# Fitting a minibinder to a phage tail protein

An arginine on one of the target's loops offers a binder both a positive charge to pair with and a long side chain to lean on. It belongs to a phage tail family protein from Staphylococcaceae, approached here with a 94-residue helical minibinder.

Target sequence: MLEDRWIKIITEKGTVDAQDLLPGFMFSELRMDSPEVVSNNLTMSGKDGEMPGQLTFAPFNITVKCGFDGWDESDAYLAEMKLREIFALRERYVVVSSQMPSVKYPVEYVSINQNLEQIPFIEFEVSLKVYKGYSESLYETNQYNKTSDKWQFGNGLLVNDDIKYKHNTTSFKIFNGSSDTIAPFPHRHKLIIKINVNAPKGFKLINRTTGDVFEYKKAITKSKQIIINGIYPTIDGKRVGIDTNHEWLTLSPGYNDIEIIGTDITEPTAEFIFPFIYR

Starting binder: MSEKEMQKKIPKILHLIEYMEDLSKSKKEEIKEIILDILKNIIKSYGSNDEIDNKVEKEFEKVLDEIINDGDFEKLEDKAFDIIMEYLEKAKKN

That arginine, Arg239, began in salt bridges with the binder's Glu18 and Glu77. Binder helices 1 and 4 both lay against the target's Phe185, and helix 1 also reached the target's Ile231, Ile242, His246 and Trp248.

All structures and binding changes here were computed, not measured. Each step made one mutation in the working design, the best binder up to that point.

## 1. p.Asn94Gln

The binder's last residue, Asn94, had no steady contact with the target. In a word, the prediction for p.Asn94Gln was neutral. Glutamine found no partner either, and the starting sequence remained the working design.

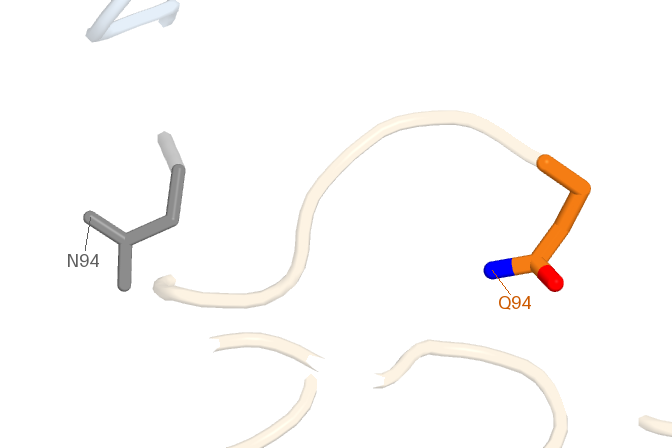
Close-up of p.Asn94Gln with no target residue in range; throughout, old side chains are gray, new ones orange and target residues blue. The close-ups each come from a single predicted structure, whose polar contacts are dashed; a bond that most other predictions lack is treated as absent in the text.

## 2. p.Glu3Phe

Glu3, early in helix 1, also lacked a regular partner. The predicted affinity of p.Glu3Phe came out about even with the working design. The ring settled against the target's Pro52 and the pose shifted, but without a net benefit, so Glu3 stayed.

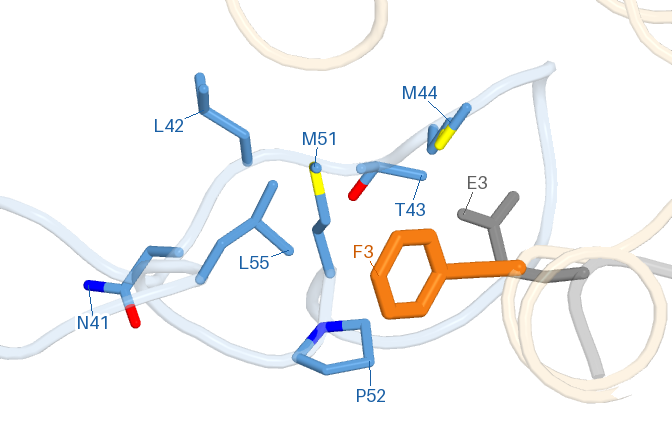
Close-up of p.Glu3Phe with target residues including Leu42, Met51 and Pro52.

## 3. p.Lys92Glu

Lys92, near the end of helix 4, made no lasting contact. The p.Lys92Glu substitution was roughly neutral for predicted affinity. Glutamate only grazed the target's Leu55, suggesting that charge mattered little here, and it was not kept.

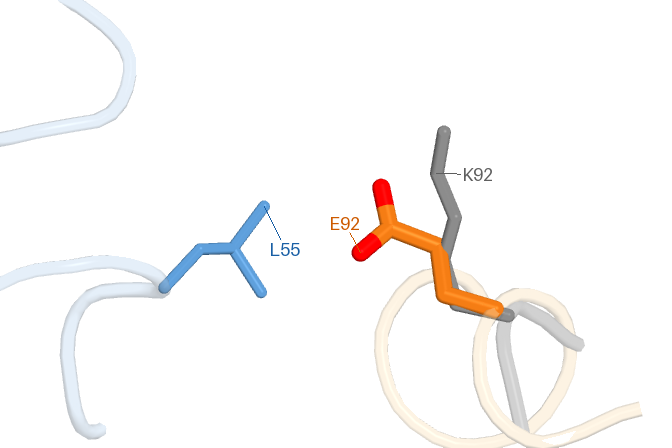
Close-up of p.Lys92Glu with the target's Leu55.

## 4. p.Glu18Lys

In helix 1, Glu18 rested against the target's Tyr232 and Arg239, forming a salt bridge with the latter. The p.Glu18Lys variant was predicted to be a far worse binder than the working design. It could not be placed reliably on the target. Putting a positive charge beside arginine was a plausible cause, and Glu18 stayed.

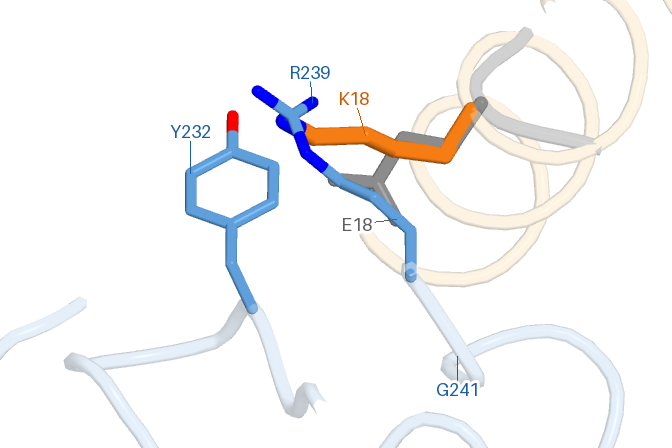
Close-up of p.Glu18Lys, laid onto the earlier pose, with the target's Tyr232, Arg239 and Gly241.

## 5. p.Met85His

Met85, in helix 4, lay against the target's Phe185. Changing it to histidine decreased the binder's predicted affinity. His85 touched the target's Pro186 instead and hydrogen-bonded to its backbone, while the pose shifted and the binder's Pro11 also left Phe185. The polar bond apparently could not repay the lost hydrophobic packing, so methionine remained.

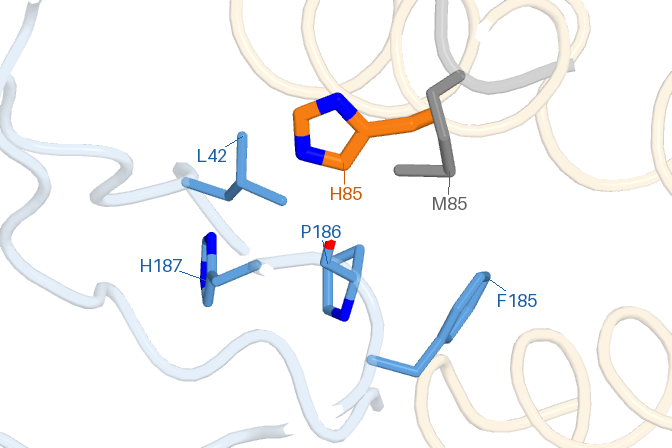
Close-up of p.Met85His with target residues including Phe185 and Pro186.

## 6. p.Lys12Gly

Lys12, in helix 1, leaned on the target's His246. The computed effect of p.Lys12Gly was unfavorable for binding. Glycine hardly reached the histidine, and it also tends to destabilize helices. Either could explain the loss, and the mutation was dropped.

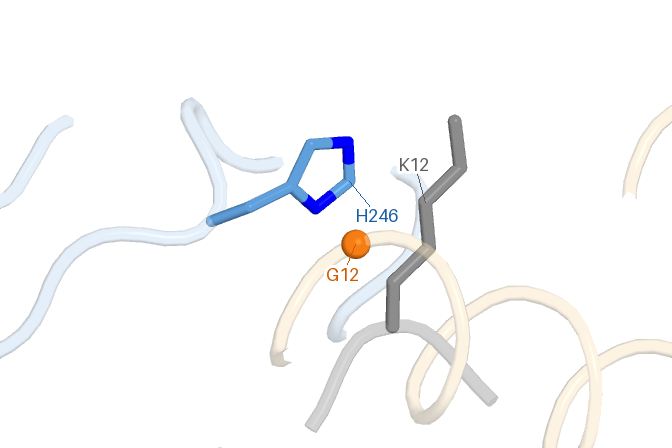
Close-up of p.Lys12Gly with the target's His246.

## 7. p.Lys92Leu

This step returned to Lys92, which had no steady partner on the target. The one-word forecast for p.Lys92Leu was better. Leucine made no steady contact either, so the contacts did not explain the gain. Leu92 entered the working design.

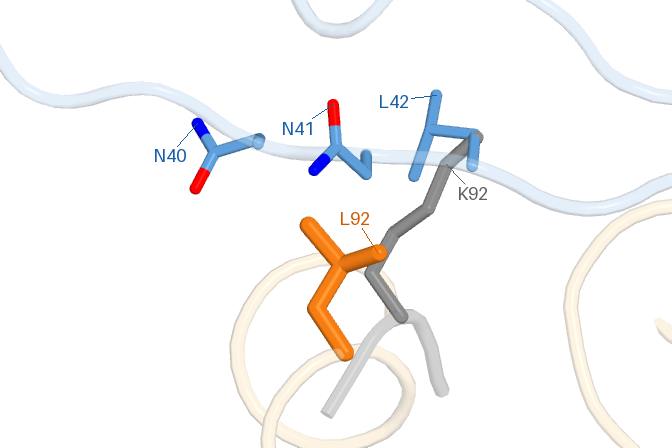
Close-up of p.Lys92Leu with the target's Asn40, Asn41 and Leu42.

## 8. p.Leu92Asn

Next, Leu92, still without a firm contact, became asparagine. Set against the working design, the modelled affinity of p.Leu92Asn came out level. Asn92 hydrogen-bonded to the backbone of the target's Asn41 and touched its Leu42. The tie suggested that this position did not require a hydrophobic residue, though Leu92 stayed.

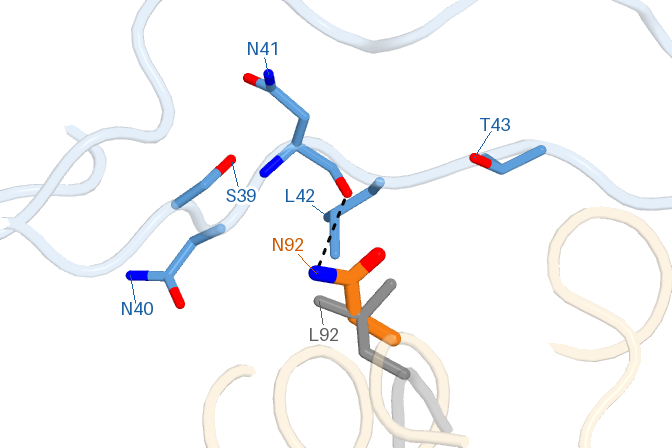
Close-up of p.Leu92Asn with target residues including Asn41 and Leu42.

## 9. p.Lys12Leu

Lys12, resting on the target's His246, was replaced with leucine. The p.Lys12Leu substitution left predicted affinity about the same. Leucine preserved the contact, implying that lysine's carbon chain mattered more than its charge. The working design was unchanged.

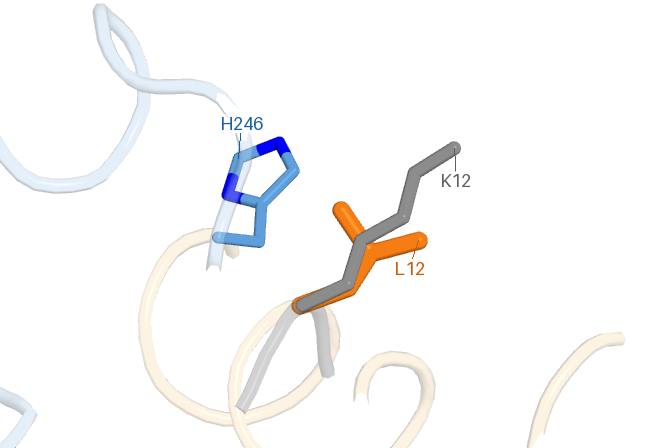
Close-up of p.Lys12Leu with the target's His246.

## 10. p.Glu74Asp

Glu74, in helix 4, only brushed the target's Arg239. The p.Glu74Asp variant was expected to bind about as well as the working design. Aspartate formed a salt bridge with the arginine, but acids already surrounded it, and another partner may have added little. Glu74 was retained.

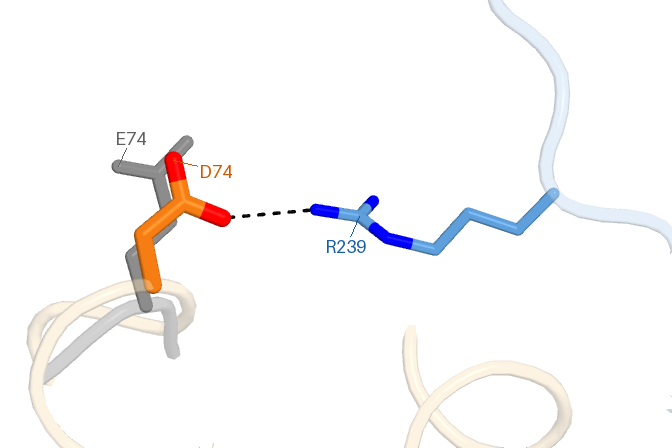
Close-up of p.Glu74Asp with the target's Arg239.

## 11. p.Met85Gln

Met85, the helix 4 residue against the target's Phe185, became glutamine. The change lowered the binder's computed affinity. Like histidine, glutamine traded Phe185 for contact with the target's Pro186 and a hydrogen bond to its backbone. Glutamine is close to methionine in size, so polarity looked the likelier problem. Met85 stayed.

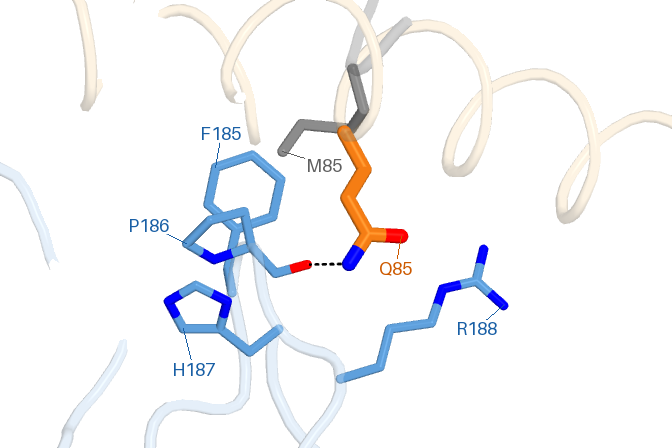
Close-up of p.Met85Gln with target residues including Phe185, Pro186 and Arg188.

## 12. p.Glu21Lys

In the working design, Glu21 of helix 1 formed a salt bridge with the target's Arg239. The modelled effect of p.Glu21Lys was neutral for binding. Lysine made no steady contact, while the binder's Glu18 picked up a bridge to the arginine, perhaps compensating. The mutation was not carried forward.

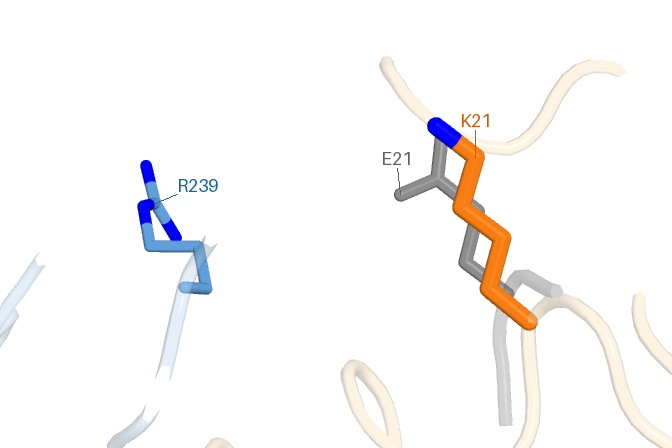
Close-up of p.Glu21Lys with the target's Arg239.

## 13. p.Lys12Phe

Phenylalanine next replaced Lys12, the neighbor of the target's His246. If I had to sum up the prediction for p.Lys12Phe in a word, it would be neutral. The ring maintained contact with the histidine, but aromatic bulk seemed to offer no advantage, and lysine stayed.

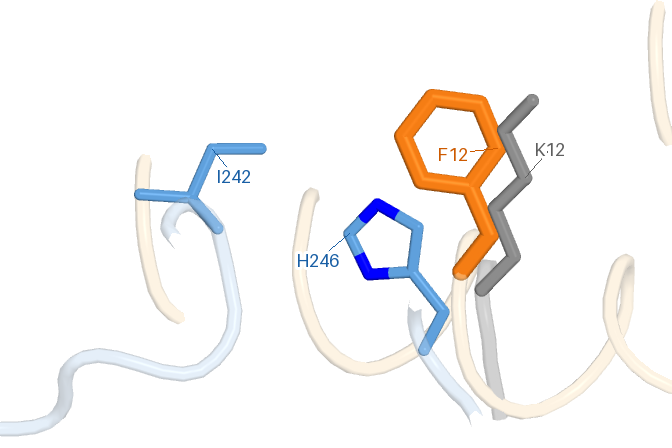
Close-up of p.Lys12Phe with the target's Ile242 and His246.

## 14. p.Glu18Tyr

Glu18 was still nestled against the target's Tyr232 and Arg239. The predicted affinity of p.Glu18Tyr came out far behind the working design, and no trustworthy pose emerged. Tyrosine is uncharged, so repulsion alone could not explain both results at this position. Glutamate's charge, its fit, or both were probably needed, and it was retained.

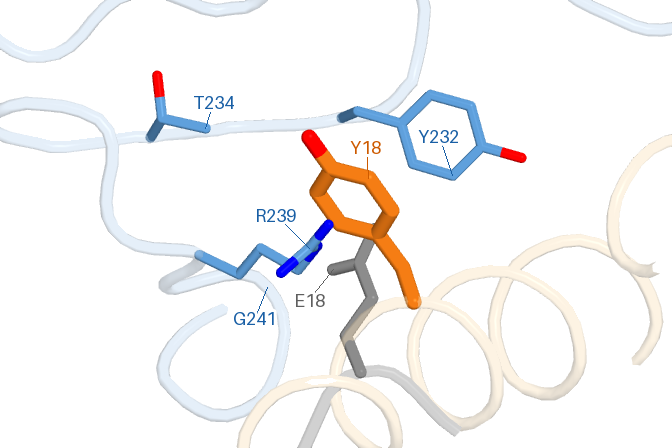
Close-up of p.Glu18Tyr with target residues including Tyr232 and Arg239.

## 15. p.Lys12Met

Lys12, still against the target's His246, was exchanged for methionine. The p.Lys12Met substitution enhanced predicted affinity. Met12 kept that contact, and the binder's Glu74 gained a salt bridge with the target's Arg239. An uncharged, unbranched, flexible chain may have fitted the histidine better than lysine, leucine or phenylalanine did. Met12 joined Leu92 in the working design.

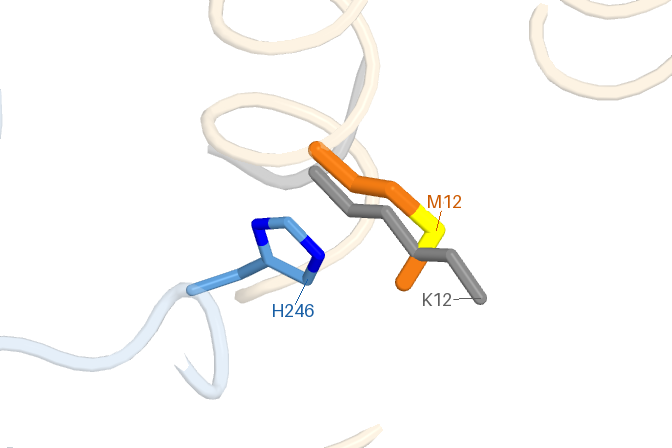
Close-up of p.Lys12Met with the target's His246.

## 16. p.Met85Phe

Met85 now touched the target's Leu55 as well as its Phe185. The p.Met85Phe variant was modelled as a far worse binder than the working design. The ring met the target's Phe185 and Arg188 but lost Leu55, and the binder's Glu21, Phe73 and Glu74 all lost contact with the target's Arg239. Hydrophobicity was evidently not enough, perhaps because a rigid ring disturbed how the helices sat. Methionine remained.

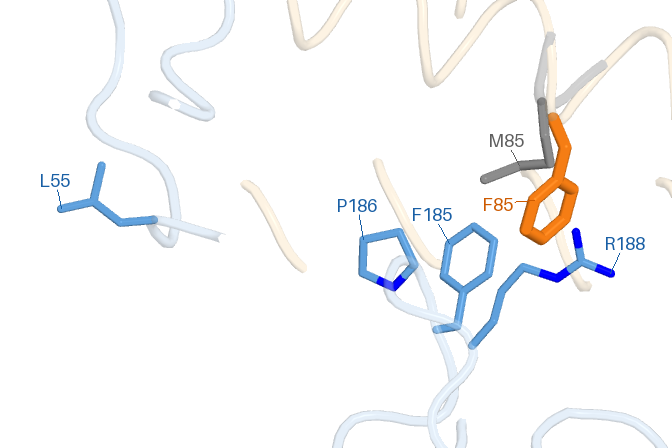
Close-up of p.Met85Phe with the target's Leu55, Phe185, Pro186 and Arg188.

## 17. p.Pro11Val

Pro11, in helix 1, sat among the target's Phe185, Ile231 and Trp248. Changing it to valine increased the binder's predicted affinity. Val11 kept those neighbors and added the target's His246. The pose shifted, bringing the binder's Leu88 onto Phe185 and moving its Glu5 away from the target's like-charged Glu247, though some packing elsewhere was lost. Valine may have filled the patch better while restoring the backbone hydrogen bond donor that proline lacks. It was kept.

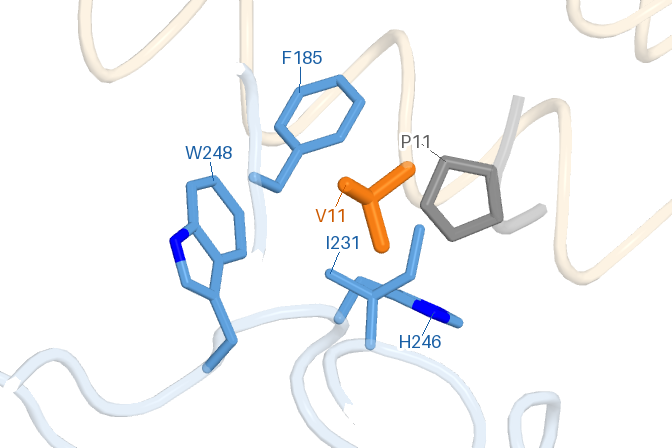
Close-up of p.Pro11Val with the target's Phe185, Ile231, His246 and Trp248.

## What the target wants

The best design combined p.Pro11Val, p.Lys12Met and p.Lys92Leu. It was predicted to bind far better than the start, with a confidently modelled interface.

Final binder: MSEKEMQKKIVMILHLIEYMEDLSKSKKEEIKEIILDILKNIIKSYGSNDEIDNKVEKEFEKVLDEIINDGDFEKLEDKAFDIIMEYLEKALKN

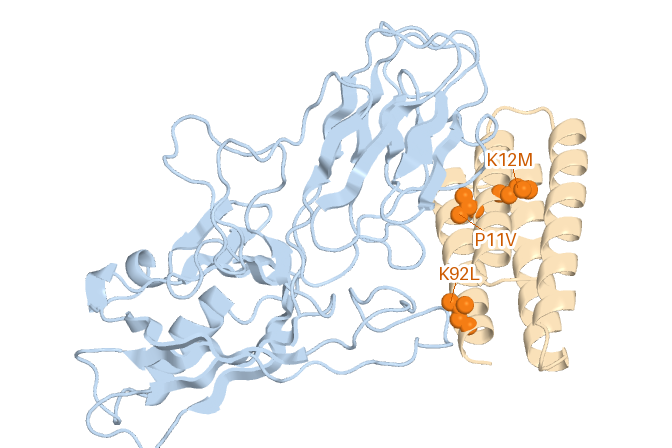
The final complex, with the target pale blue, the binder pale orange and the mutated side chains as orange spheres.

The predictions favored hydrophobic side chains of modest bulk around the target's Phe185 and His246: valine at binder position 11 and methionine at 12 and 85. They also favored keeping Glu18 against the target's Tyr232 and Arg239, whereas the acid at binder position 21 was dispensable. Leucine at 92 helped for unclear reasons, and asparagine did about as well.

Other binder residues supported the modelled interface but were never varied. His15 hydrogen-bonded to the target's His246 and to the backbone of its Ile231 and Gly241, while Leu16 and Tyr19 covered the target's Ile242. Lys8 and Glu77 formed salt bridges with the target's Glu247 and Arg239, respectively.

The predictions argued against lysine or tyrosine at binder position 18, glycine at 12, and polar or aromatic replacements at 85. They favored preserving the packing on Phe185 over trading it for a hydrogen bond.